The target was a TusA-related sulfurtransferase from Bacillota, a member of a small-protein family known for handling sulfur in bacteria. Its opponent in this review was a 92-residue helical minibinder, altered by a few substitutions at a time, each design being compared with the best one so far, called the incumbent. Structures and binding outcomes alike were computed, not measured, so every effect on binding described here is a prediction.

Target sequence: MKTVDCLGDMCPIPIIKTRKALKKTEPGETIKVITDHSCVLEAIKSNFKKCNITHEEVINGIWEISITKN

Starting binder sequence: NNVDLSPGSPAGVRMMRMMTLEWMRITNAIVLDYARKSKKARPYIPKINRIIKKVPGAENGSLAEVLRIKAELKKVMLELIEIAKADIRAAQ

A model of the two together, with the target as the first chain:
Amino acid sequence: MKTVDCLGDMCPIPIIKTRKALKKTEPGETIKVITDHSCVLEAIKSNFKKCNITHEEVINGIWEISITKN
Amino acid sequence: NNVDLSPGSPAGVRMMRMMTLEWMRITNAIVLDYARKSKKARPYIPKINRIIKKVPGAENGSLAEVLRIKAELKKVMLELIEIAKADIRAAQ
């Protein structure tokens, strides 16, 4: 499972990193995006609508976003 | 009036250093707070405190010095994130 480290990154950097990771991801596979900027979740949802996206606030102010390529 | 903020310029370097220092201060507080609340994370408190103590010395240091401390903090953050995920699952 691939984890994309976006800690300390502001938009559009997390989207760029996530797109690059998804290009290397097989259908049905899940990648994890780690972010400390709350706006990144909505940006990911907007940019990757065809993926299944869930999220979890794992530490206060830190989110793990799970993206499954369809 | 027209300050060059490109990443390689002197002003761009100062801005990145200042933004990174501020990010580290906020982040150190978040990770320390979590480490106090989690039995599995509590052993990290000495390491987090060592990182916190480096920040004042870096305030007049180079961008490279600040980025080395940031990398140290990110490594601890990633370890604490795995502990936090385990803590969440244990509470379910």

The target's site combined a greasy patch with a good deal of negative charge. Strand residues I34, V58, I59 and I62, together with L7 in a loop, supplied the hydrophobic surface. Around them sat the acids D5, E56, E57 and E64 on strands and D36 in a loop, with G8, N60 and G61 filling out the loops.

The starting binder met this surface with helices 1 and 3. On helix 1, W23 packed against target L7 and G8 and hydrogen-bonded to D36, while Y34 lay against I59. On helix 3, K74 formed a salt bridge with D5 and a hydrogen bond to the backbone of L7, and M77 and L78 also covered L7. Further along, I81 sat on I34, V58 and I62, A84 on I59, and I88 on V58. K85 packed on V58 and paired with E64, though target K32 was close by; E82 sat near E64, acid beside acid.

The first design carried K74W + K85R + I88L, all on helix 3. Relative to the incumbent, it was predicted to bind far worse, and the starting binder was kept. W74 gained broad packing on target T3, V4, D5, L7 and I34 but gave up K74's salt bridge with D5 and its hydrogen bond to L7. R85 kept the salt bridge with E64 without the packing on V58, and L88 still reached V58. Losing a positive charge beside D5 was a plausible cost, but the three changes could not be separated.

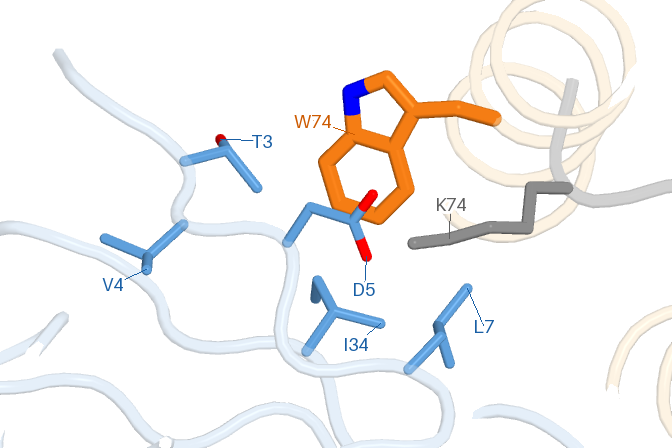
K74W, old side chain gray and new one orange, with target residues T3, V4, D5, L7 and I34 in blue. The close-ups each come from a single predicted structure, whose polar contacts are dashed; the text follows the consensus of the predictions, so the two can differ.

I81K placed a charged side chain in the middle of helix 3's contact face. The variant was compared with the incumbent, and its predicted binding was judged far worse, so it was not carried forward. I81 had packed on target I34, V58 and I62; K81 could not be placed reliably by the model. The likely reason was polarity: a lysine charge is poorly suited to a hydrophobic pocket.

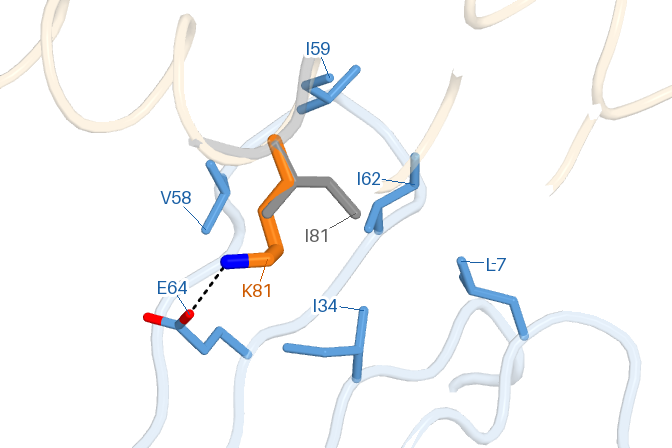
I81K, with target residues L7, I34, V58, I59, I62 and E64.

Y34V + M77I + A84S trimmed or reshaped three contact residues. The predicted outcome was a destabilized complex, worse than the incumbent, which stayed in place. V34 still touched target I59 and I77 still touched L7, while S84 exchanged packing on I59 for a hydrogen bond to the backbone of V58. Elsewhere, K74 lost its hydrogen bond to L7, L78 lost its packing there, and I81 shifted from I62 to I59. The loosened contacts around L7 may have mattered, but no single substitution could be blamed.

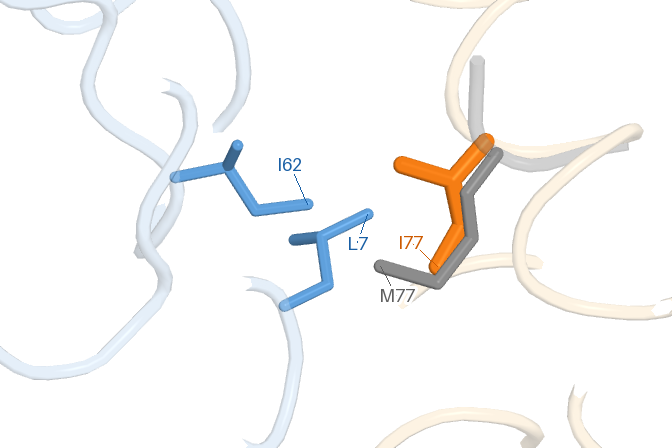
M77I, with target residues L7 and I62.

L80M + K85Y came next, again on helix 3. Relative to the incumbent, this pair was predicted to bind far worse and was dropped. L80 had made only slight contact with target I59, whereas K85 had packed on V58 and E64 and paired with E64. Neither new side chain was modelled with confidence. Tyrosine cannot replace lysine's positive charge opposite E64, which probably hurt, though L80M may have contributed.

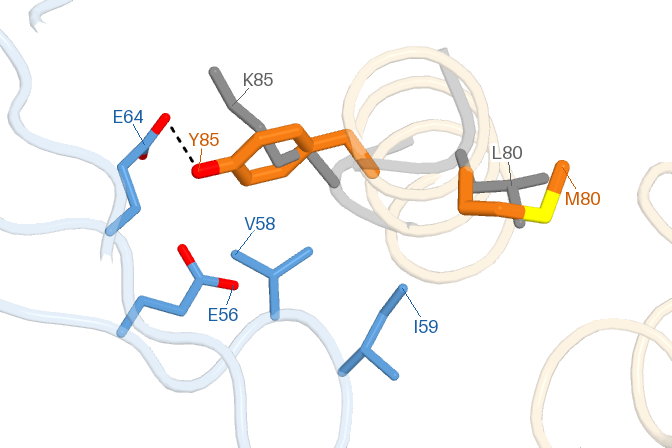
K85Y and L80M, with target residues E56, V58, I59 and E64.

I26A + I30V + A86E changed the edges of the interface. Compared with the incumbent, the variant was judged about equivalent in predicted binding, and the incumbent was retained. Positions 26 and 86 had no steady contact with the target before or after. V30, like I30, only grazed I59, N60 and I62. With so little contact altered, a neutral prediction was unsurprising.

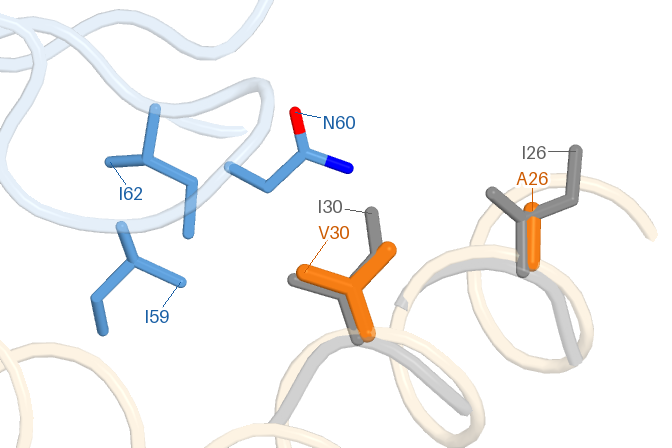
I30V and I26A, with target residues I59, N60 and I62.

I88V shortened one hydrophobic side chain near the end of helix 3. The predicted outcome was a strongly destabilized complex, and the incumbent stood. I88 had packed on target V58; V88 made no steady contact, while M77 picked up I62. Valine is smaller than isoleucine, and it was probably too short to fill the space here.

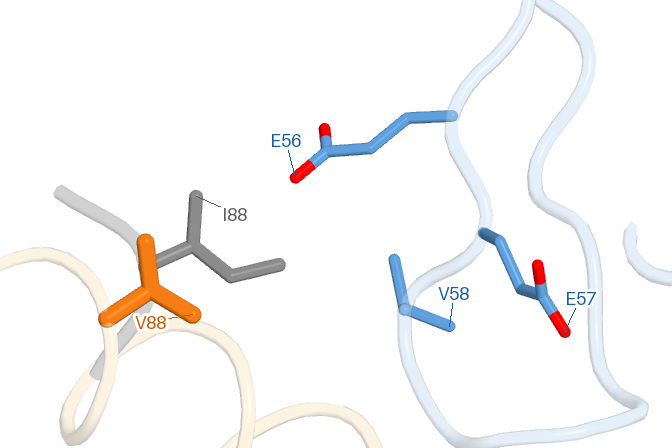
I88V, with target residues E56, E57 and V58.

K74R kept the positive charge but changed the group carrying it. Relative to the incumbent, it was predicted to bind worse, and it was set aside. R74 held the salt bridge with target D5 and hydrogen-bonded to D5's backbone, but it lost both the packing on L7 and the hydrogen bond to L7's backbone. It also lay near K17, another positive charge. The bulkier arginine seemed to fit this spot less well than lysine.

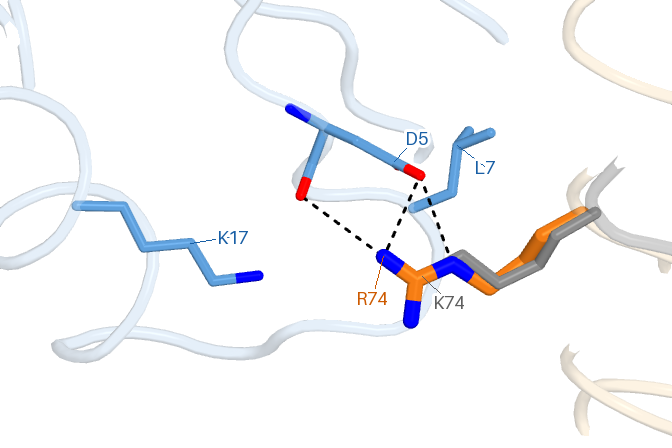
K74R, with target residues D5, L7 and K17.

L78K + I81K + A84L put two lysines and a larger hydrophobic residue on helix 3. The variant was compared with the incumbent, and its predicted binding was judged far worse; nothing was carried forward. L78 had packed on target L7, I81 on I34, V58 and I62, and A84 on I59. None of the three replacements could be placed with confidence. I81K had already looked very costly alone, so the result fitted a dislike of charge in this greasy stretch, but left L78K and A84L unresolved.

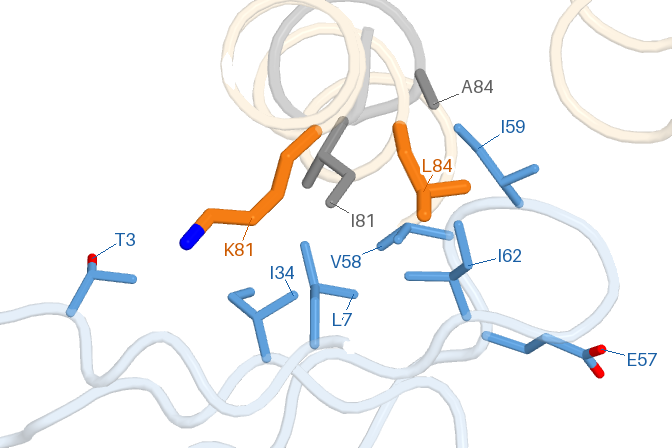
I81K and A84L, laid onto the earlier design's pose, with target residues T3, L7, I34, E57, V58, I59 and I62.

K85R was then tried alone. The predicted outcome was a destabilized complex, worse than the incumbent, which remained. R85 kept its salt bridge and packing with target E64 and still sat near K32, but no longer packed on V58. Charge was therefore preserved while hydrophobic contact was lost, the likeliest reason lysine was preferred.

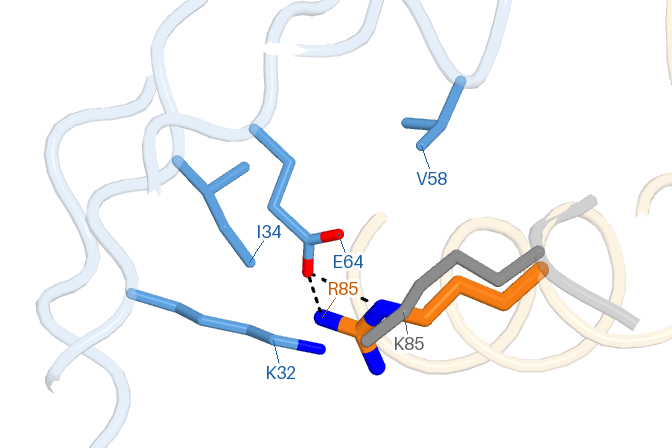
K85R, with target residues K32, I34, V58 and E64.

I30V + V31I made two conservative swaps on helix 1. Relative to the incumbent, the pair was predicted to bind better and became the new incumbent. The contacts did not explain why: V30 grazed target I59, N60 and I62 just as I30 had, I31 had no steady contact, and L78 even lost its packing on L7. I30V had been part of an earlier neutral design, but neither change was isolated here.

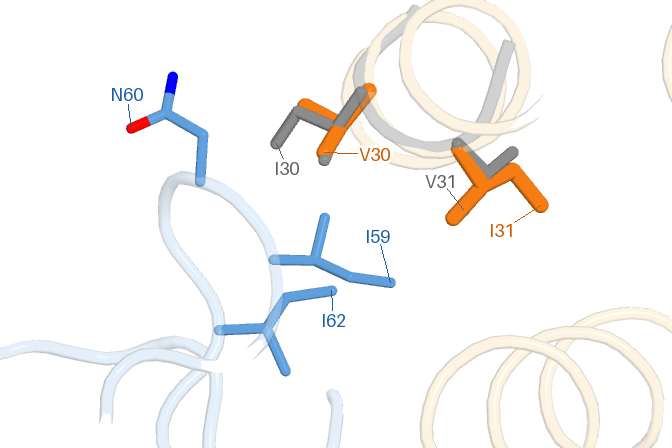
I30V and V31I, with target residues I59, N60 and I62.

V30M + I88E enlarged one side chain and charged another. Compared with the new incumbent, the variant was judged far worse in predicted binding and was rejected. M30 gained packing on target I62, and the binder's M19 gained M10. I88, which in this incumbent packed on E56 and V58, became an E88 with no steady contact. A negative charge near E56 was probably unwelcome, although the two substitutions were not separated.

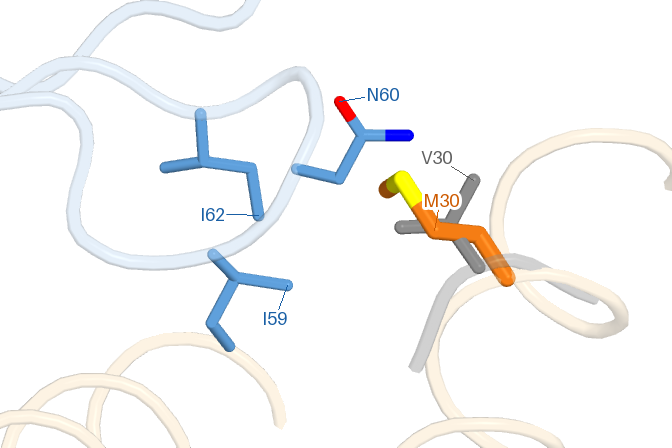
V30M, with target residues I59, N60 and I62.

T27K introduced a positive charge on helix 1. The predicted outcome was a stabilized complex, better than the incumbent, and T27K was carried forward. T27 had made only marginal contact with target D36; K27 packed on it and formed a salt bridge. W23 also gained packing on D36, and L78 regained L7 and added I34. Pairing opposite charges was the simplest explanation, and the substitution stood alone.

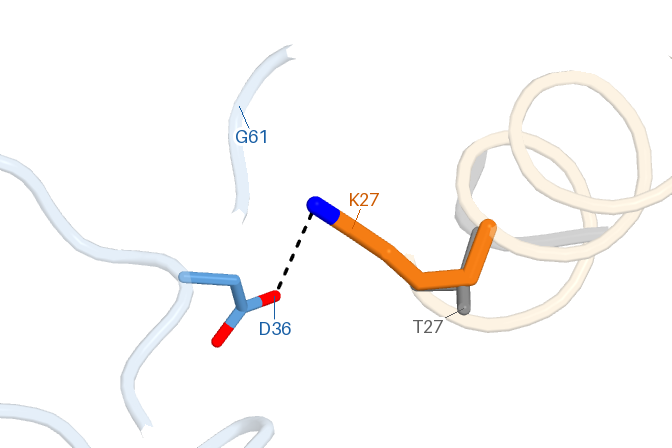
T27K, with target residues D36 and G61.

K74E + K85R altered both of helix 3's salt-bridging lysines. Relative to the incumbent, the pair was predicted to bind far worse and was dropped. E74 lost the salt bridge and all contact with L7, leaving an acid facing target D5. R85 kept its pairing with E64 but lost V58, and L78 lost I34. Repulsion between E74 and D5 was a likely contributor, with K85R, already unfavorable alone, adding to it.

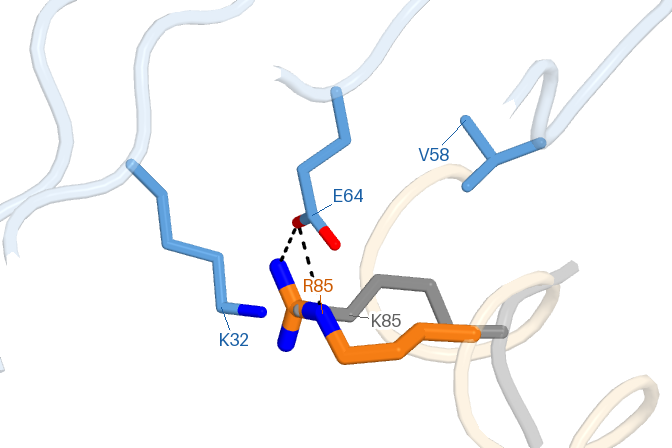
K85R, with target residues K32, V58 and E64.

M77F + L80I + I88M swapped hydrophobic residues for other hydrophobic residues. Compared with the incumbent, the variant was judged worse in predicted binding, and the incumbent held. F77 made less of target L7 than M77 had, I80 grazed I59 as before, and M88 still packed on E56 and V58. K27 gained I62, but L78 lost L7, and both I81 and A84 lost V58. The altered shapes may have disturbed their neighbors; which one did so remained unknown.

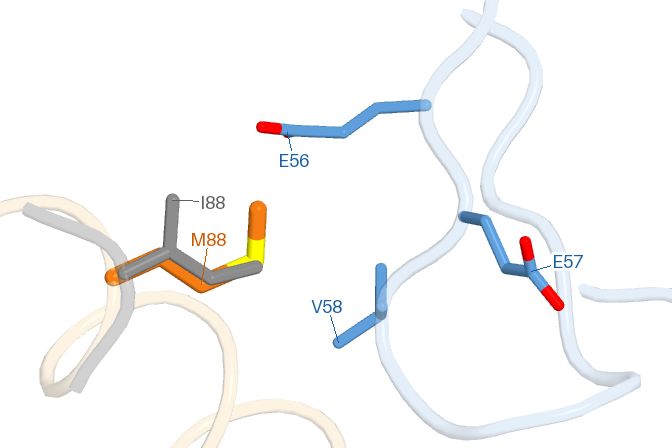
I88M, with target residues E56, E57 and V58.

W23F + K70L + A84R spanned both contacting helices. The predicted outcome was a strongly destabilized complex, so the incumbent was kept. F23 still packed on target L7, G8 and D36, but the hydrogen bond to D36 was gone. L70 lost K70's faint contact with L7 and G8. R84 kept its packing and added a hydrogen bond to V58's backbone, while K85 and I88 both lost V58. Phenylalanine cannot supply tryptophan's side-chain hydrogen bond, but the other two changes may also have done harm.

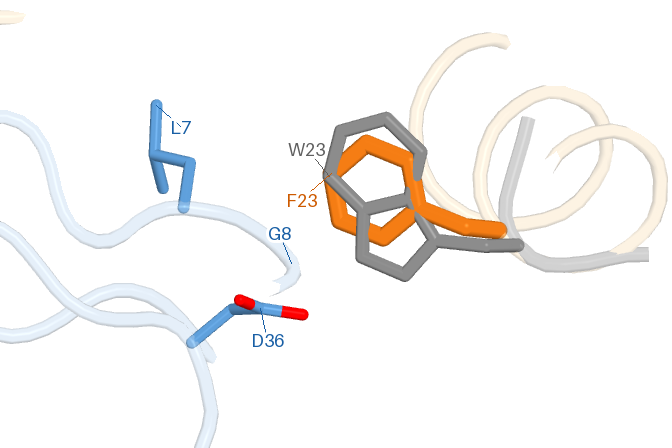
W23F, with target residues L7, G8 and D36.

I26K + G57A + K70E altered largely peripheral positions. Relative to the incumbent, the design was predicted to bind about the same, and the incumbent was retained. Positions 26 and 57 made no steady target contact either way, and E70 merely gave up a faint brush with L7 and G8. These sites appeared to matter little at the interface.

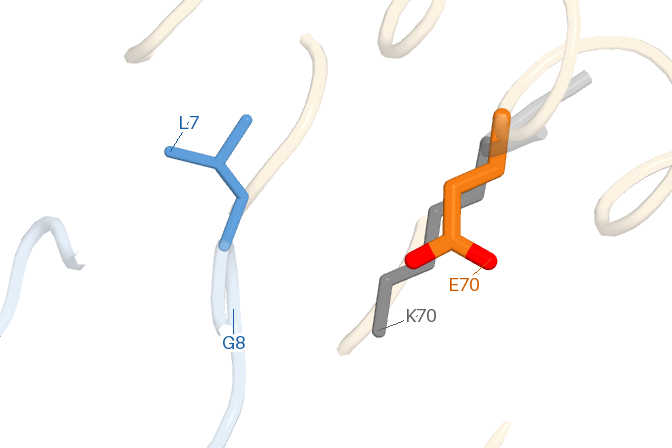
K70E, with target residues L7 and G8.

W23H tested a smaller aromatic ring at the same helix 1 position. Compared with the incumbent, the variant was judged far worse in predicted binding and was rejected. H23 lost the packing on target L7 and the hydrogen bond to D36, making only weak contact with G8, D36 and H37. L78 lost I34 as well. Histidine was probably too small to replace tryptophan's broad hydrophobic surface.

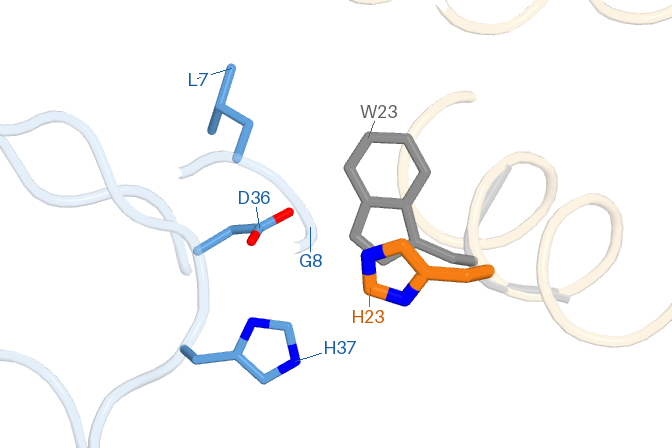
W23H, with target residues L7, G8, D36 and H37.

P56D + G57A + L78F paired two helix 2 changes with a larger aromatic residue on helix 3. The predicted outcome was a stabilized complex, better than the incumbent, and all three substitutions were carried forward. Positions 56 and 57 had no steady target contact before or after. F78 kept L78's packing on target L7 and I34 and added D5, where K74 also gained packing. The larger aromatic surface offered a plausible reason, but L78F was never tested alone.

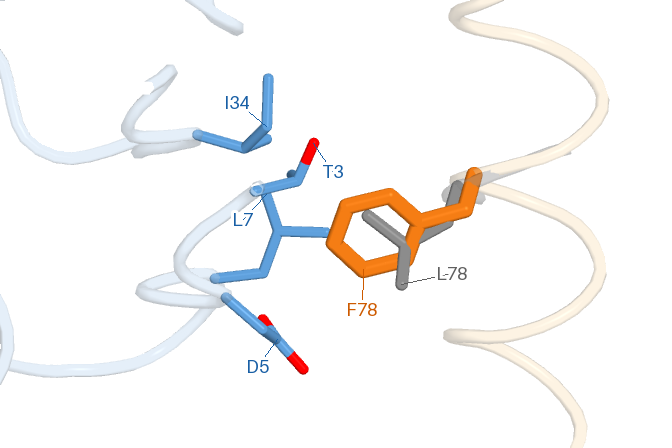
L78F, with target residues T3, D5, L7 and I34.

K27H + K74T + K85V removed three lysines at once. Relative to the incumbent, the variant was predicted to bind far worse and was not adopted. H27 held target D36 by packing and a hydrogen bond instead of a salt bridge. T74 barely met D5 and L7, and V85 kept V58 but lost E64. The loss of positive charge facing acids probably explained much of the drop, without showing which lysine mattered most.

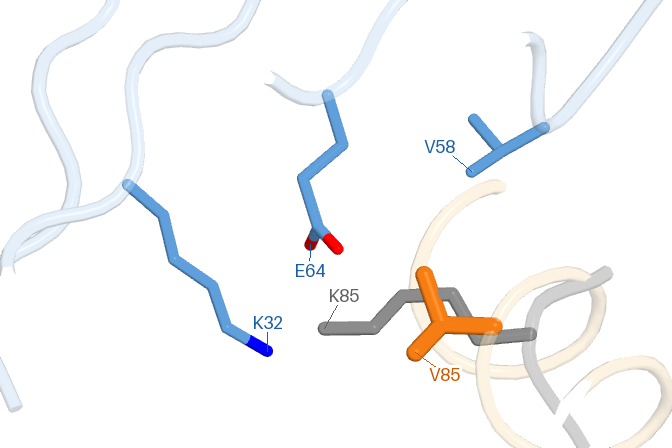
K85V, with target residues K32, V58 and E64.

The overall best was therefore the design that added P56D + G57A + L78F to T27K and I30V + V31I. It was predicted to bind far better than the starting binder, with a confidently modelled interface.

Final binder sequence: NNVDLSPGSPAGVRMMRMMTLEWMRIKNAVILDYARKSKKARPYIPKINRIIKKVDAAENGSLAEVLRIKAELKKVMFELIEIAKADIRAAQ

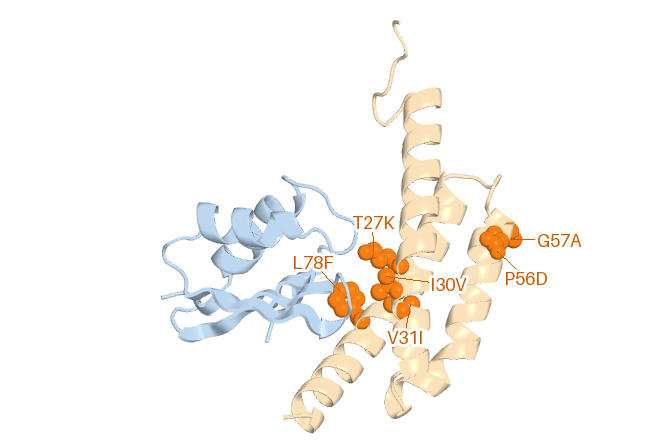
The whole final complex, with the target in pale blue, the binder in pale orange and side chains that differ from the start as orange spheres.

What the predictions favored was a hydrophobic core ringed by well-placed lysines. On helix 1, position 23 called for tryptophan, which covered target L7 and G8 while hydrogen-bonding to D36; histidine alone looked very costly, and phenylalanine appeared only in a losing combination. Position 27 favored lysine opposite D36.

On helix 3, lysine at 74 served D5 and L7 together. Arginine alone was worse there, and tryptophan, glutamate and threonine all came in losing combinations. Lysine at 85 likewise joined V58 packing to E64 pairing. Arginine kept the charge yet was worse alone, while tyrosine and valine fell in losing groups. Between them, position 81 needed a hydrophobic side chain against I34, V58 and I62, and position 88 favored isoleucine: valine alone was far worse, and leucine, methionine and glutamate appeared only in losing combinations.

Phenylalanine at 78 looked promising against D5, L7 and I34, but its benefit was not isolated. Nor was that of I30V + V31I, which the contacts left unexplained. Positions 34, 77, 80 and 84 changed only within losing groups, so keeping their original residues was the cautious choice. Positions 26, 57 and 86 seemed tolerant. Above all, the predictions advised against lysine in the greasy center, against acids facing the target's own acids, and against assuming that arginine can stand in for a lysine that also packs.